# Shaping a nanobody against aspartate 1-decarboxylase

The target is bacterial aspartate 1-decarboxylase: MLRAFLRSKIHRATVTHVDVEYEGSLSLDEDLMTAAGLWPFERIDVWNVSNGERFSTYIIRGEKGSRQVGVYGAAGRKVKVGDIIIIAAYAYLEDDEVEFFTPKIVLMEEGNRIGRVK

The starting nanobody, numbered sequentially along its chain, is: EVQLAESGGGLVEPGGSLRLSCAASGRTSLLNDMGWGRQAPGKQRELVATISFFGKTDYVDSVKGRFTISRDNAKNTVYLQMNSLKPEDTAVYYCNAKLLFPFGRSEESWGQGTQVTVSS

The two are predicted to dock like this:
Amino acid sequence: MLRAFLRSKIHRATVTHVDVEYEGSLSLDEDLMTAAGLWPFERIDVWNVSNGERFSTYIIRGEKGSRQVGVYGAAGRKVKVGDIIIIAAYAYLEDDEVEFFTPKIVLMEEGNRIGRVK
Amino acid sequence: EVQLAESGGGLVEPGGSLRLSCAASGRTSLLNDMGWGRQAPGKQRELVATISFFGKTDYVDSVKGRFTISRDNAKNTVYLQMNSLKPEDTAVYYCNAKLLFPFGRSEESWGQGTQVTVSS
């Protein structure tokens, strides 16, 4: 039986750019993607701590070192610049994979600096 | 699609002060880092001060301690406070902005420039 488990989470990132008129979804600084083990076009869920909205989208690559968390297109209706969000990705695991699986958690610091990775 | 408009230049005596302003208009949702460059007659343009989206500043050595960059993200405006001006600071000062687009694309935009002249 396959079950969905948290694979990766970026905890409390700050939204830096929002534009509903551009194509795309969530643009993430490549350094943040590397720290969280996230890939371009990977499906993510986003939880907006600031306003309570939740939505699903996909990742697009942002410029390395920019500290960008950009939300483009329709998803931009769910956020404002300065909002605090949680980004989560999931894996499907078989029963025999569950016991040894550990999600990657990235805790953000002020200014979208990468804090603890656990 | 971002326009940068500088103001605040002028003629000032050595040791004087000026405050430059740059207002961005257009699609300001693309703005990221901003800064100031300058070009003296017969020289290449040099970037002298930058400020990140989150407020981290950087300066070239020749202006450290004399120039202060700041920004107001709500007004899409960047400022350069220039103190203890020297004749060698005479140049056209240009506003600079880095624009971040989706899919990792970035572009650089420059304003039209404002003249700063430091002379007795």
């Amino acid at each position: 039986m396959l079950r969905a488990f948290l694979r990766s989470k970026i905890h409390r990132a700050t939204v830096t750019h929002v534009d509903v008129e551009y194509e795309g979804s969530l643009s993430l600084d490549e350094d943040l993607m590397t720290a969280a083990g996230l890939w371009p076009f990977e499906r993510i869920d986003v939880w907006n701590v600031s306003n309570g909205e939740r939505f699903s989208t996909y990742i697009i690559r942002g410029e390395k070192g920019s500290r960008q968390v950009g939300v483009y297109g329709a998803a931009g209706r769910k956020v404002k610049v300065g909002d605090i969000i949680i980004i989560a990705a999931y894996a499907y695991l078989e029963d025999d994979e569950v016991e040894f699986f550990t999600p990657k958690i990235v805790l953000m610091e002020e200014g979208n600096r990468i804090g603890r990775v656990k | 699609e971002v326009q940068l408009a500088e103001s605040g230049g002028g003629l000032v005596e050595p040791g004087g002060s000026l405050r430059l302003s740059c207002a961005a208009s257009g699609r300001t949702s693309l703005l990221n880092d901003m800064g100031w460059g300058r070009q003296a007659p017969g020289k290449q343009r040099e970037l002298v001060a930058t400020i990140s989206f989150f407020g981290k500043t950087d300066y070239v050595d020749s202006v450290k301690g004399r120039f202060t960059i700041s920004r107001d993200n709500a007004k899409n405006t960047v400022y350069l406070q220039m103190n203890s001006l020297k004749p060698e600071d005479t140049a056209v000062y240009y506003c600079n902005a880095k624009l971040l687009f989706p899919f990792g694309r970035s572009e650089e935009s420059w304003g039209q420039g404002t003249q700063v002249t430091v002379s007795s």

All structures and outcomes here come from a structural model, so they are plausible predictions that no experiment has checked.

## The binder's loops around T16, H17 and I60

What happens with F53L+F103Y? The binder's F53, in CDR2, rests on target T16, while F103, in CDR3, lies against target F41 and I60. The pair is favored by the calculation and becomes the working design. L53 still touches T16, and Y103 keeps the hydrophobic contacts while adding packing and a hydrogen bond with target E23. The new hydroxyl may explain the gain, but this trial cannot separate the two mutations.

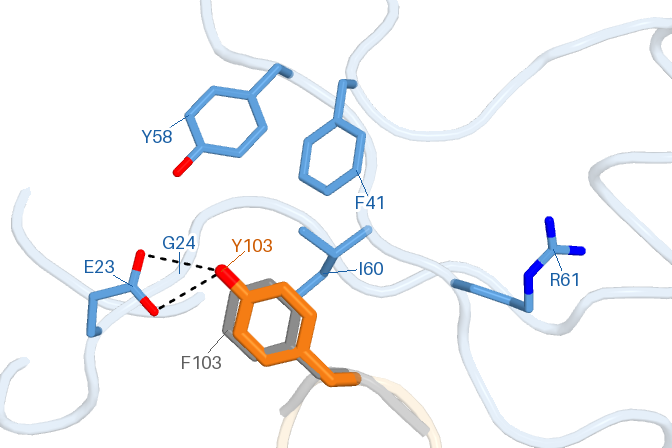
F103Y among target E23, F41, Y58 and I60, with the old side chain gray, the new one orange and target residues blue. These views use one predicted model apiece and draw its polar contacts as dashes; the description keeps to bonds found in a majority of the models.

How does L31E fare in CDR1, where the leucine's backbone hydrogen-bonds to target H17? It scores far below the working design. The model cannot place this variant with confidence, so there are no contacts to explain the drop.

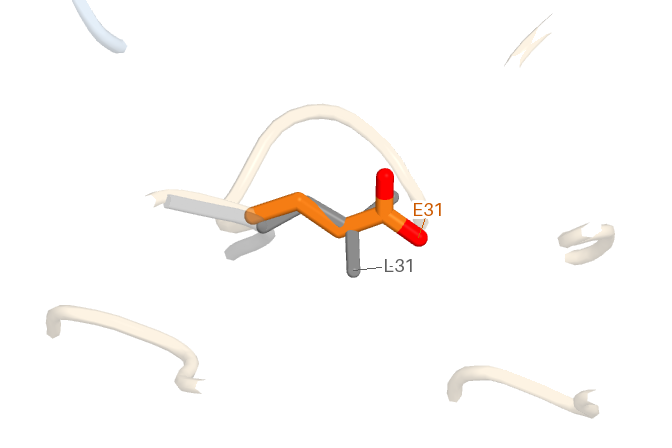
L31E, with no target residue near enough to draw.

And L30E next door, replacing a leucine that leans on target Y22? This is strongly disfavored. E30 keeps that contact and adds a hydrogen bond to Y22, but its negative charge sits close to target D19. Repulsion probably outweighs the new bond.

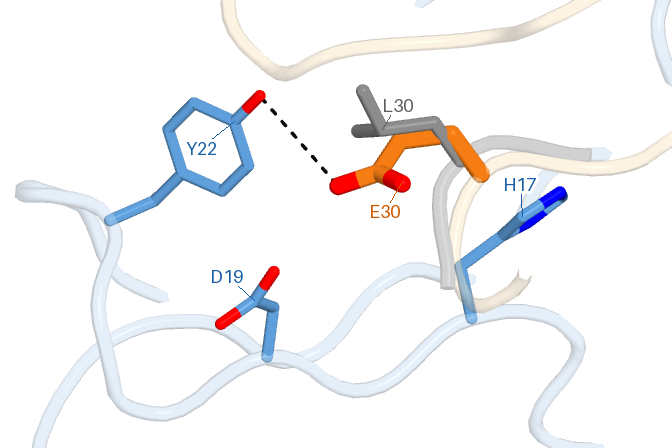
L30E beside target H17, D19 and Y22.

## CDR3 near E63, and CDR1

What does R105G do to a CDR3 arginine that has no lasting contact with the target? The calculation favors it, and it joins the working design. The G105 backbone hydrogen-bonds to target E63, and binder L100 packs against the same residue. Binder F101 leaves target Y22 and makes a backbone hydrogen bond to target Q68, while P102 makes one to target S27. Glycine's flexibility likely lets the whole loop settle differently.

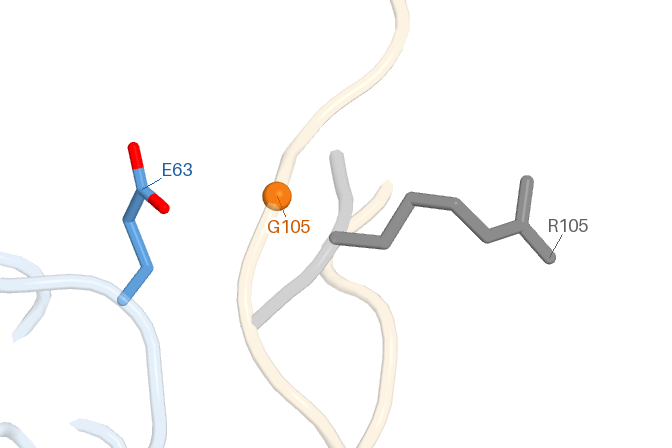
R105G next to target E63.

Does L31I matter, given the leucine's backbone bond to target H17? The variant scores level with the working design, and leucine stays. I31 makes the same bond, as might be expected of a side chain so similar in size and chemistry.

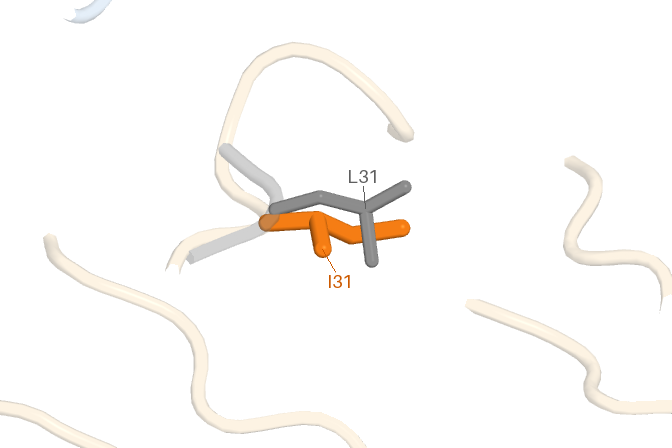
L31I, with no target residue within drawing range.

What about R27L+L31R? Binder R27, which began in a salt bridge with target D19, now rests on Y22, and L31 bonds to H17. The pair falls far below the working design, with no reliable placement on the target. Neither mutation is tested alone, though L31E suggests that charge at position 31 could be the trouble.

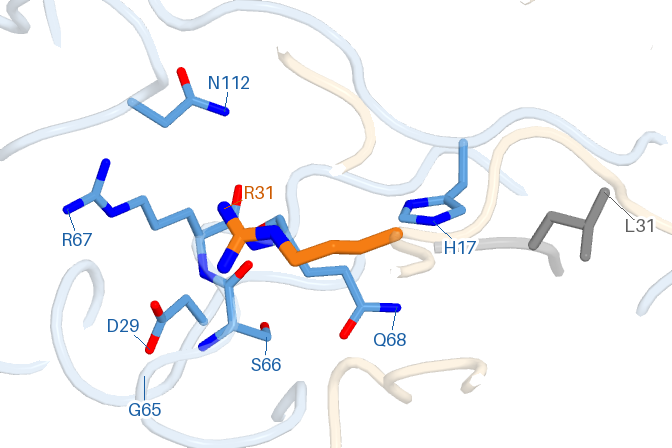
L31R laid onto the earlier design's pose, near target H17, S66, R67 and Q68.

## CDR2 facing T16 and R67

How does L53Y change things, where the binder's leucine touches target T16? It is disfavored by the calculation. Y53 keeps the contact and hydrogen-bonds to the T16 backbone, but over in CDR3, F101 loses its bond to target Q68. The larger ring may shift the binder enough to trade one bond for another.

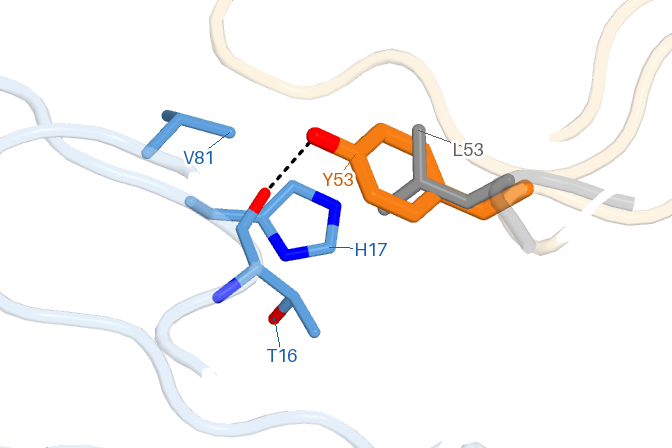
L53Y with target T16, H17 and V81.

What comes of K56D, reversing the charge of a CDR2 lysine that has no stable partner on the target? It scores above the working design and is carried forward. D56 forms salt bridges with target R67 and R113, and binder F54 now packs against R67 too. A carboxylate plausibly suits these two arginines, which would tend to repel a lysine.

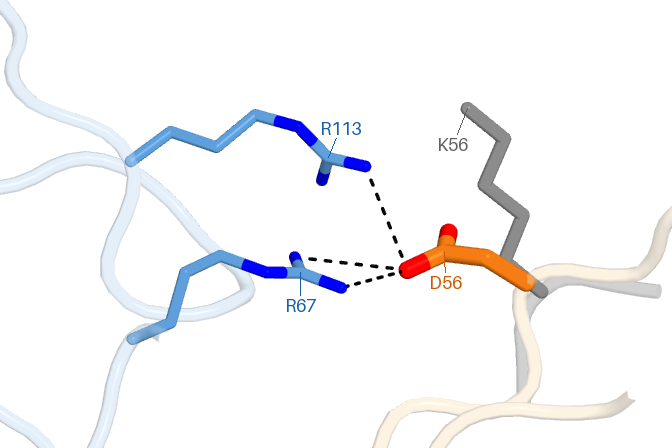
K56D facing target R67 and R113.

What of F54V+G104V? Binder F54 lies across target T16, R67, G111 and N112, while G104 in CDR3 makes a backbone-to-backbone hydrogen bond with target R61. The calculation disfavors the pair by a wide margin. V54 reaches only G111, and V104 holds no lasting contact. Binder P102, Y103 and G105 lose their hydrogen bonds to target S27, E23 and E63, and a few gains, including a salt bridge from binder K98 to E63, do not compensate. Both a smaller contact patch and a disturbed CDR3 could contribute.

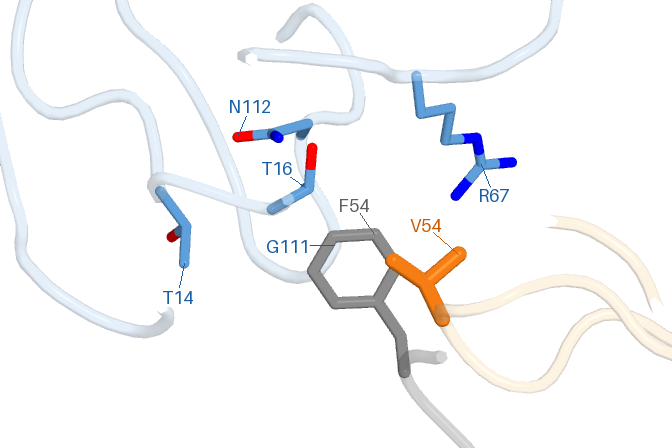
F54V with target T16, R67, G111 and N112.

## The Y22 and R67 sides of the site

Where does L31W land, replacing the leucine whose backbone bonds to target H17? It comes in far below the working design. W31 retains that bond, so the contacts do not explain the result. The bulky ring may be hard to fit within CDR1.

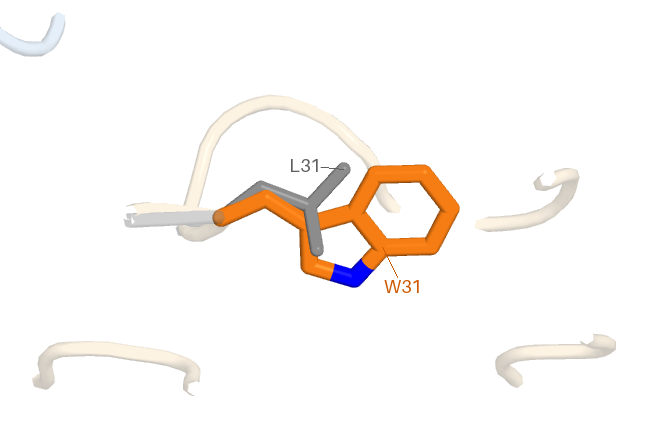
L31W, with no target residue close enough to show.

Does R27K make a difference where the binder's arginine rests on target Y22? The calculation has no real preference, and arginine is kept. K27 also lies against Y22, so this contact does not seem to require arginine's particular shape.

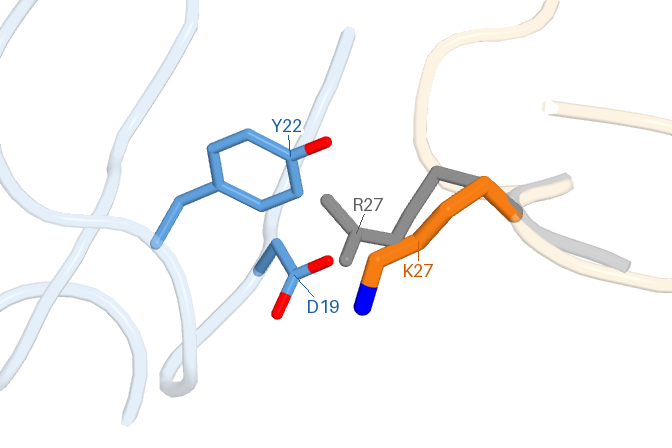
R27K near target D19 and Y22.

How does CDR3 respond to L100N+Y103W? L100 packs against target E63 and Q68, and Y103 sits among target E23, G24, F41 and I60, hydrogen-bonded to E23. Together the mutations score below the working design. N100 only grazes E63, S66 and Q68, and W103 makes faint contact with E23, I60 and R61. New hydrogen bonds appear from binder R27, N32 and S52, but they apparently cannot replace the close packing. Either mutation could be responsible.

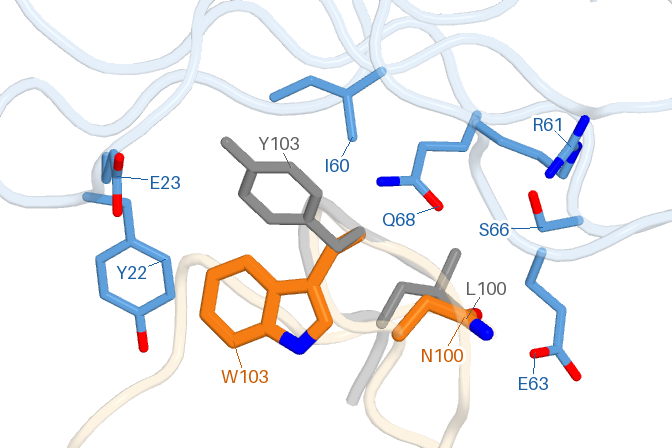
L100N+Y103W among target E23, I60, R61, E63, S66 and Q68.

What follows from D56G, at the aspartate that pairs with target R67 and R113? The calculation disfavors it. G56 has no sustained contact with the target. This suggests that the earlier gain from K56D owed something to the salt bridges themselves, beyond the removal of a positive charge.

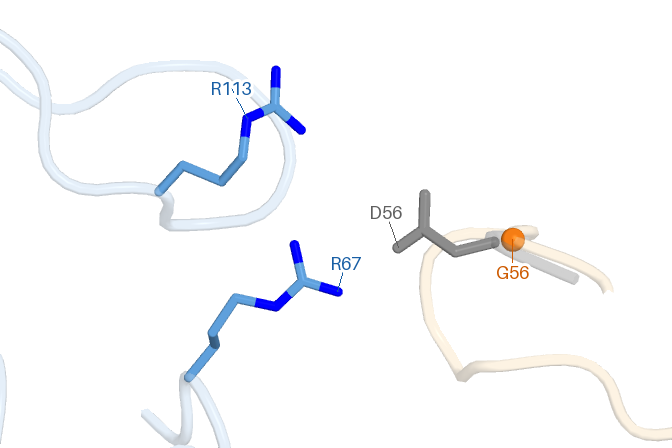
D56G opposite target R67 and R113.

And R27S, which shortens the binder side chain lying on target Y22? It scores about the same as the working design and is not adopted. The serine makes no regular contact with the target, so the arginine's packing probably contributes little. That points further toward L31R as the problem in R27L+L31R, without proving it.

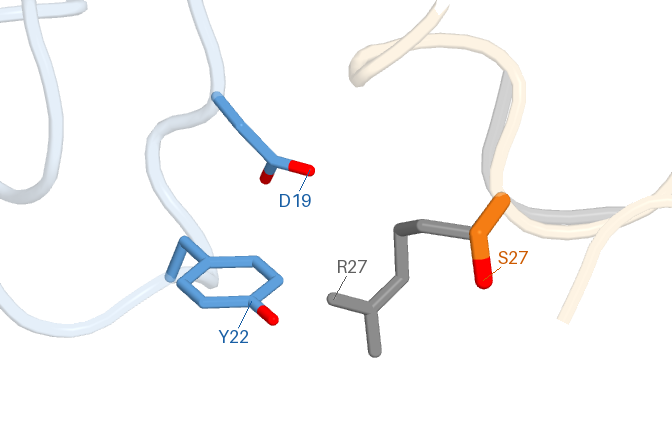
R27S with target D19 and Y22.

## Backbone contacts in CDR3 and CDR1

What does a single methyl group do in G104A, where the glycine's backbone bonds to that of target R61? This variant scores below the working design. The R61 bond disappears, along with the same P102, Y103 and G105 hydrogen bonds lost with F54V+G104V. Binder K98 pairs with target E63, and Y103 bonds to target Y58 instead. Since alanine alone causes this rearrangement, the loop likely depends on glycine's small size or backbone freedom here.

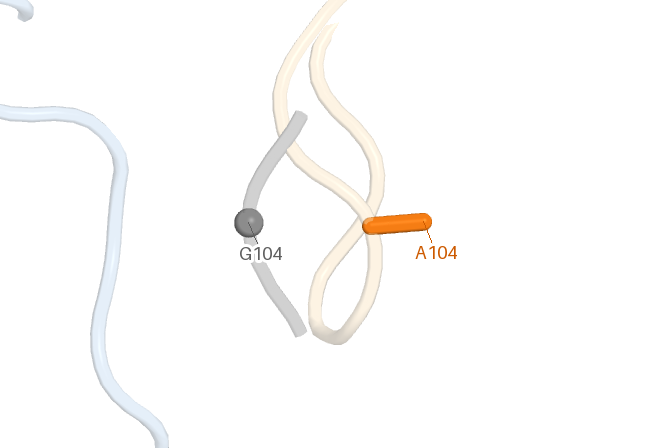
G104A with the old binder laid onto the new pose and no target residue near enough to draw.

How does L31M compare with the leucine and its backbone bond to target H17? The two score alike, so the working design is unchanged. M31 preserves the bond. Leucine, isoleucine and methionine all serve here, which suggests a preference for a medium-sized hydrophobic side chain, perhaps to support the shape of CDR1.

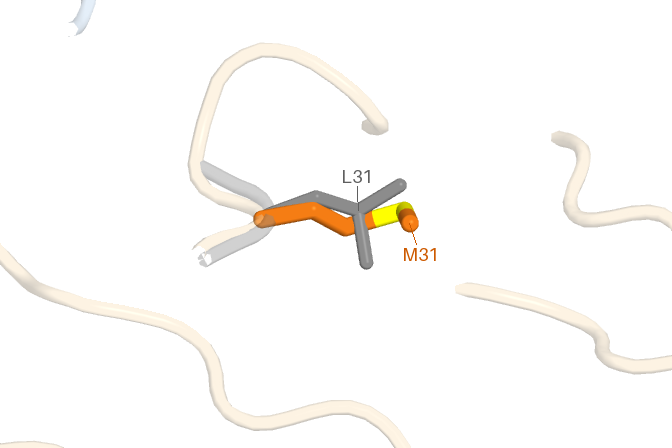
L31M, with no target residue in drawing range.

What is the effect of L100P, at the CDR3 leucine that lies against target E63 and Q68? It is heavily disfavored. P100 touches only Q68, binder G105 loses its bond to E63, and Y103 slips off target G24, although binder N32 and L53 pick up contacts with target H17 and T16. Proline's short, rigid ring probably both reduces packing and distorts the loop.

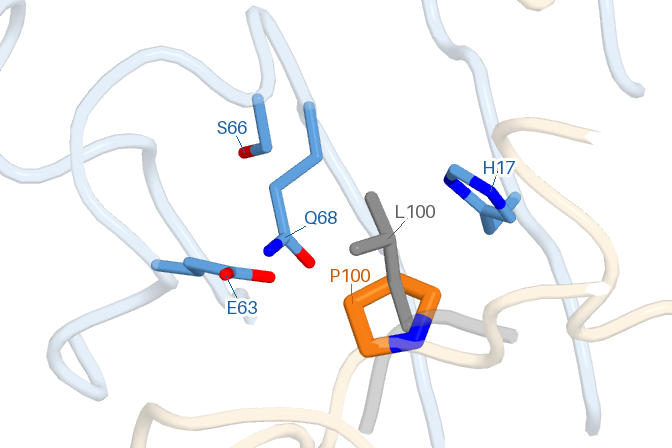
L100P near target H17, E63, S66 and Q68.

What about P102H, where the proline packs against target Y22 and Y72 and bonds through its backbone to target S27? The calculation rates it on a par with the working design, and proline remains. H102 keeps all those contacts. Binder Y103 loses its hold on target E23 and L100 leaves E63, while binder R27, S52 and K98 gain polar contacts with target Y22, R67 and E63. These changes may roughly cancel.

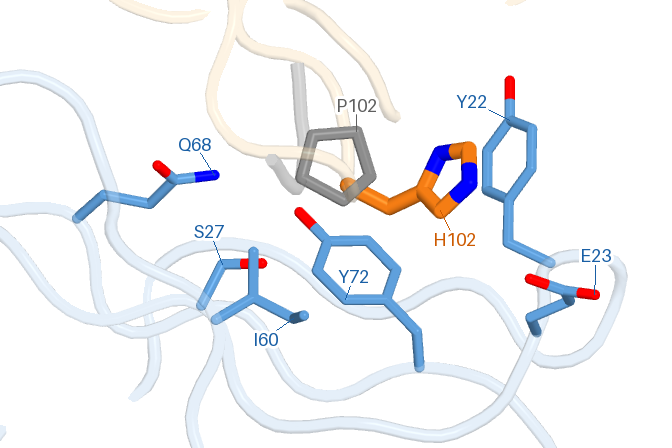
P102H among target Y22, E23, S27, Q68 and Y72.

## The interface as a whole

The best design carries F53L+K56D+F103Y+R105G. It scores far above the starting nanobody, and the model is confident in its predicted interface.

Its sequence is: EVQLAESGGGLVEPGGSLRLSCAASGRTSLLNDMGWGRQAPGKQRELVATISLFGDTDYVDSVKGRFTISRDNAKNTVYLQMNSLKPEDTAVYYCNAKLLFPYGGSEESWGQGTQVTVSS

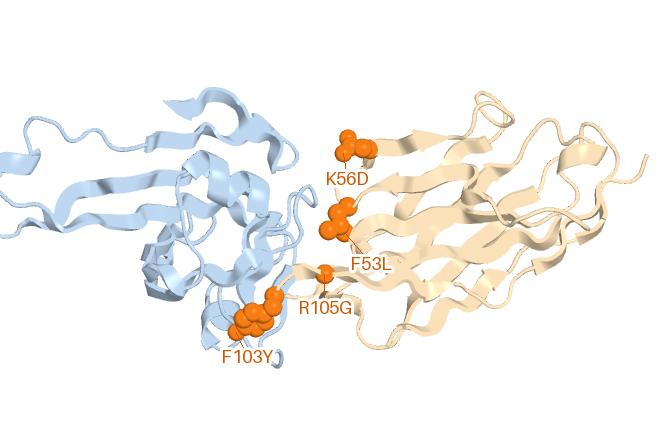
The final complex, with the target pale blue, the binder pale orange and the side chains that differ from the start as orange spheres.

For this target, the predictions favor a CDR3 that lies close enough to make backbone hydrogen bonds with target S27, R61, E63 and Q68. Glycine suits binder positions 104 and 105, and even alanine is disfavored at 104. Leucine at 100 packs against E63 and Q68, where proline does much worse. Either proline or histidine at 102 can sit against target Y22 and Y72. Tyrosine at 103 combines packing on F41 and I60 with a bond to E23, though it was never tested in isolation.

In CDR2, the calculation prefers aspartate at 56, facing target R67 and R113. Phenylalanine at 54 supplies a broad contact with target T16, R67, G111 and N112, and leucine is favored over tyrosine at 53.

In CDR1, S29 hydrogen-bonds to target D19 and L30 rests on Y22, while position 27 accepts arginine, lysine or serine. The predictions argue against a negative charge at 30, near D19. At 31, whose backbone bonds to target H17, they favor leucine, isoleucine or methionine and weigh against charge or a bulky ring.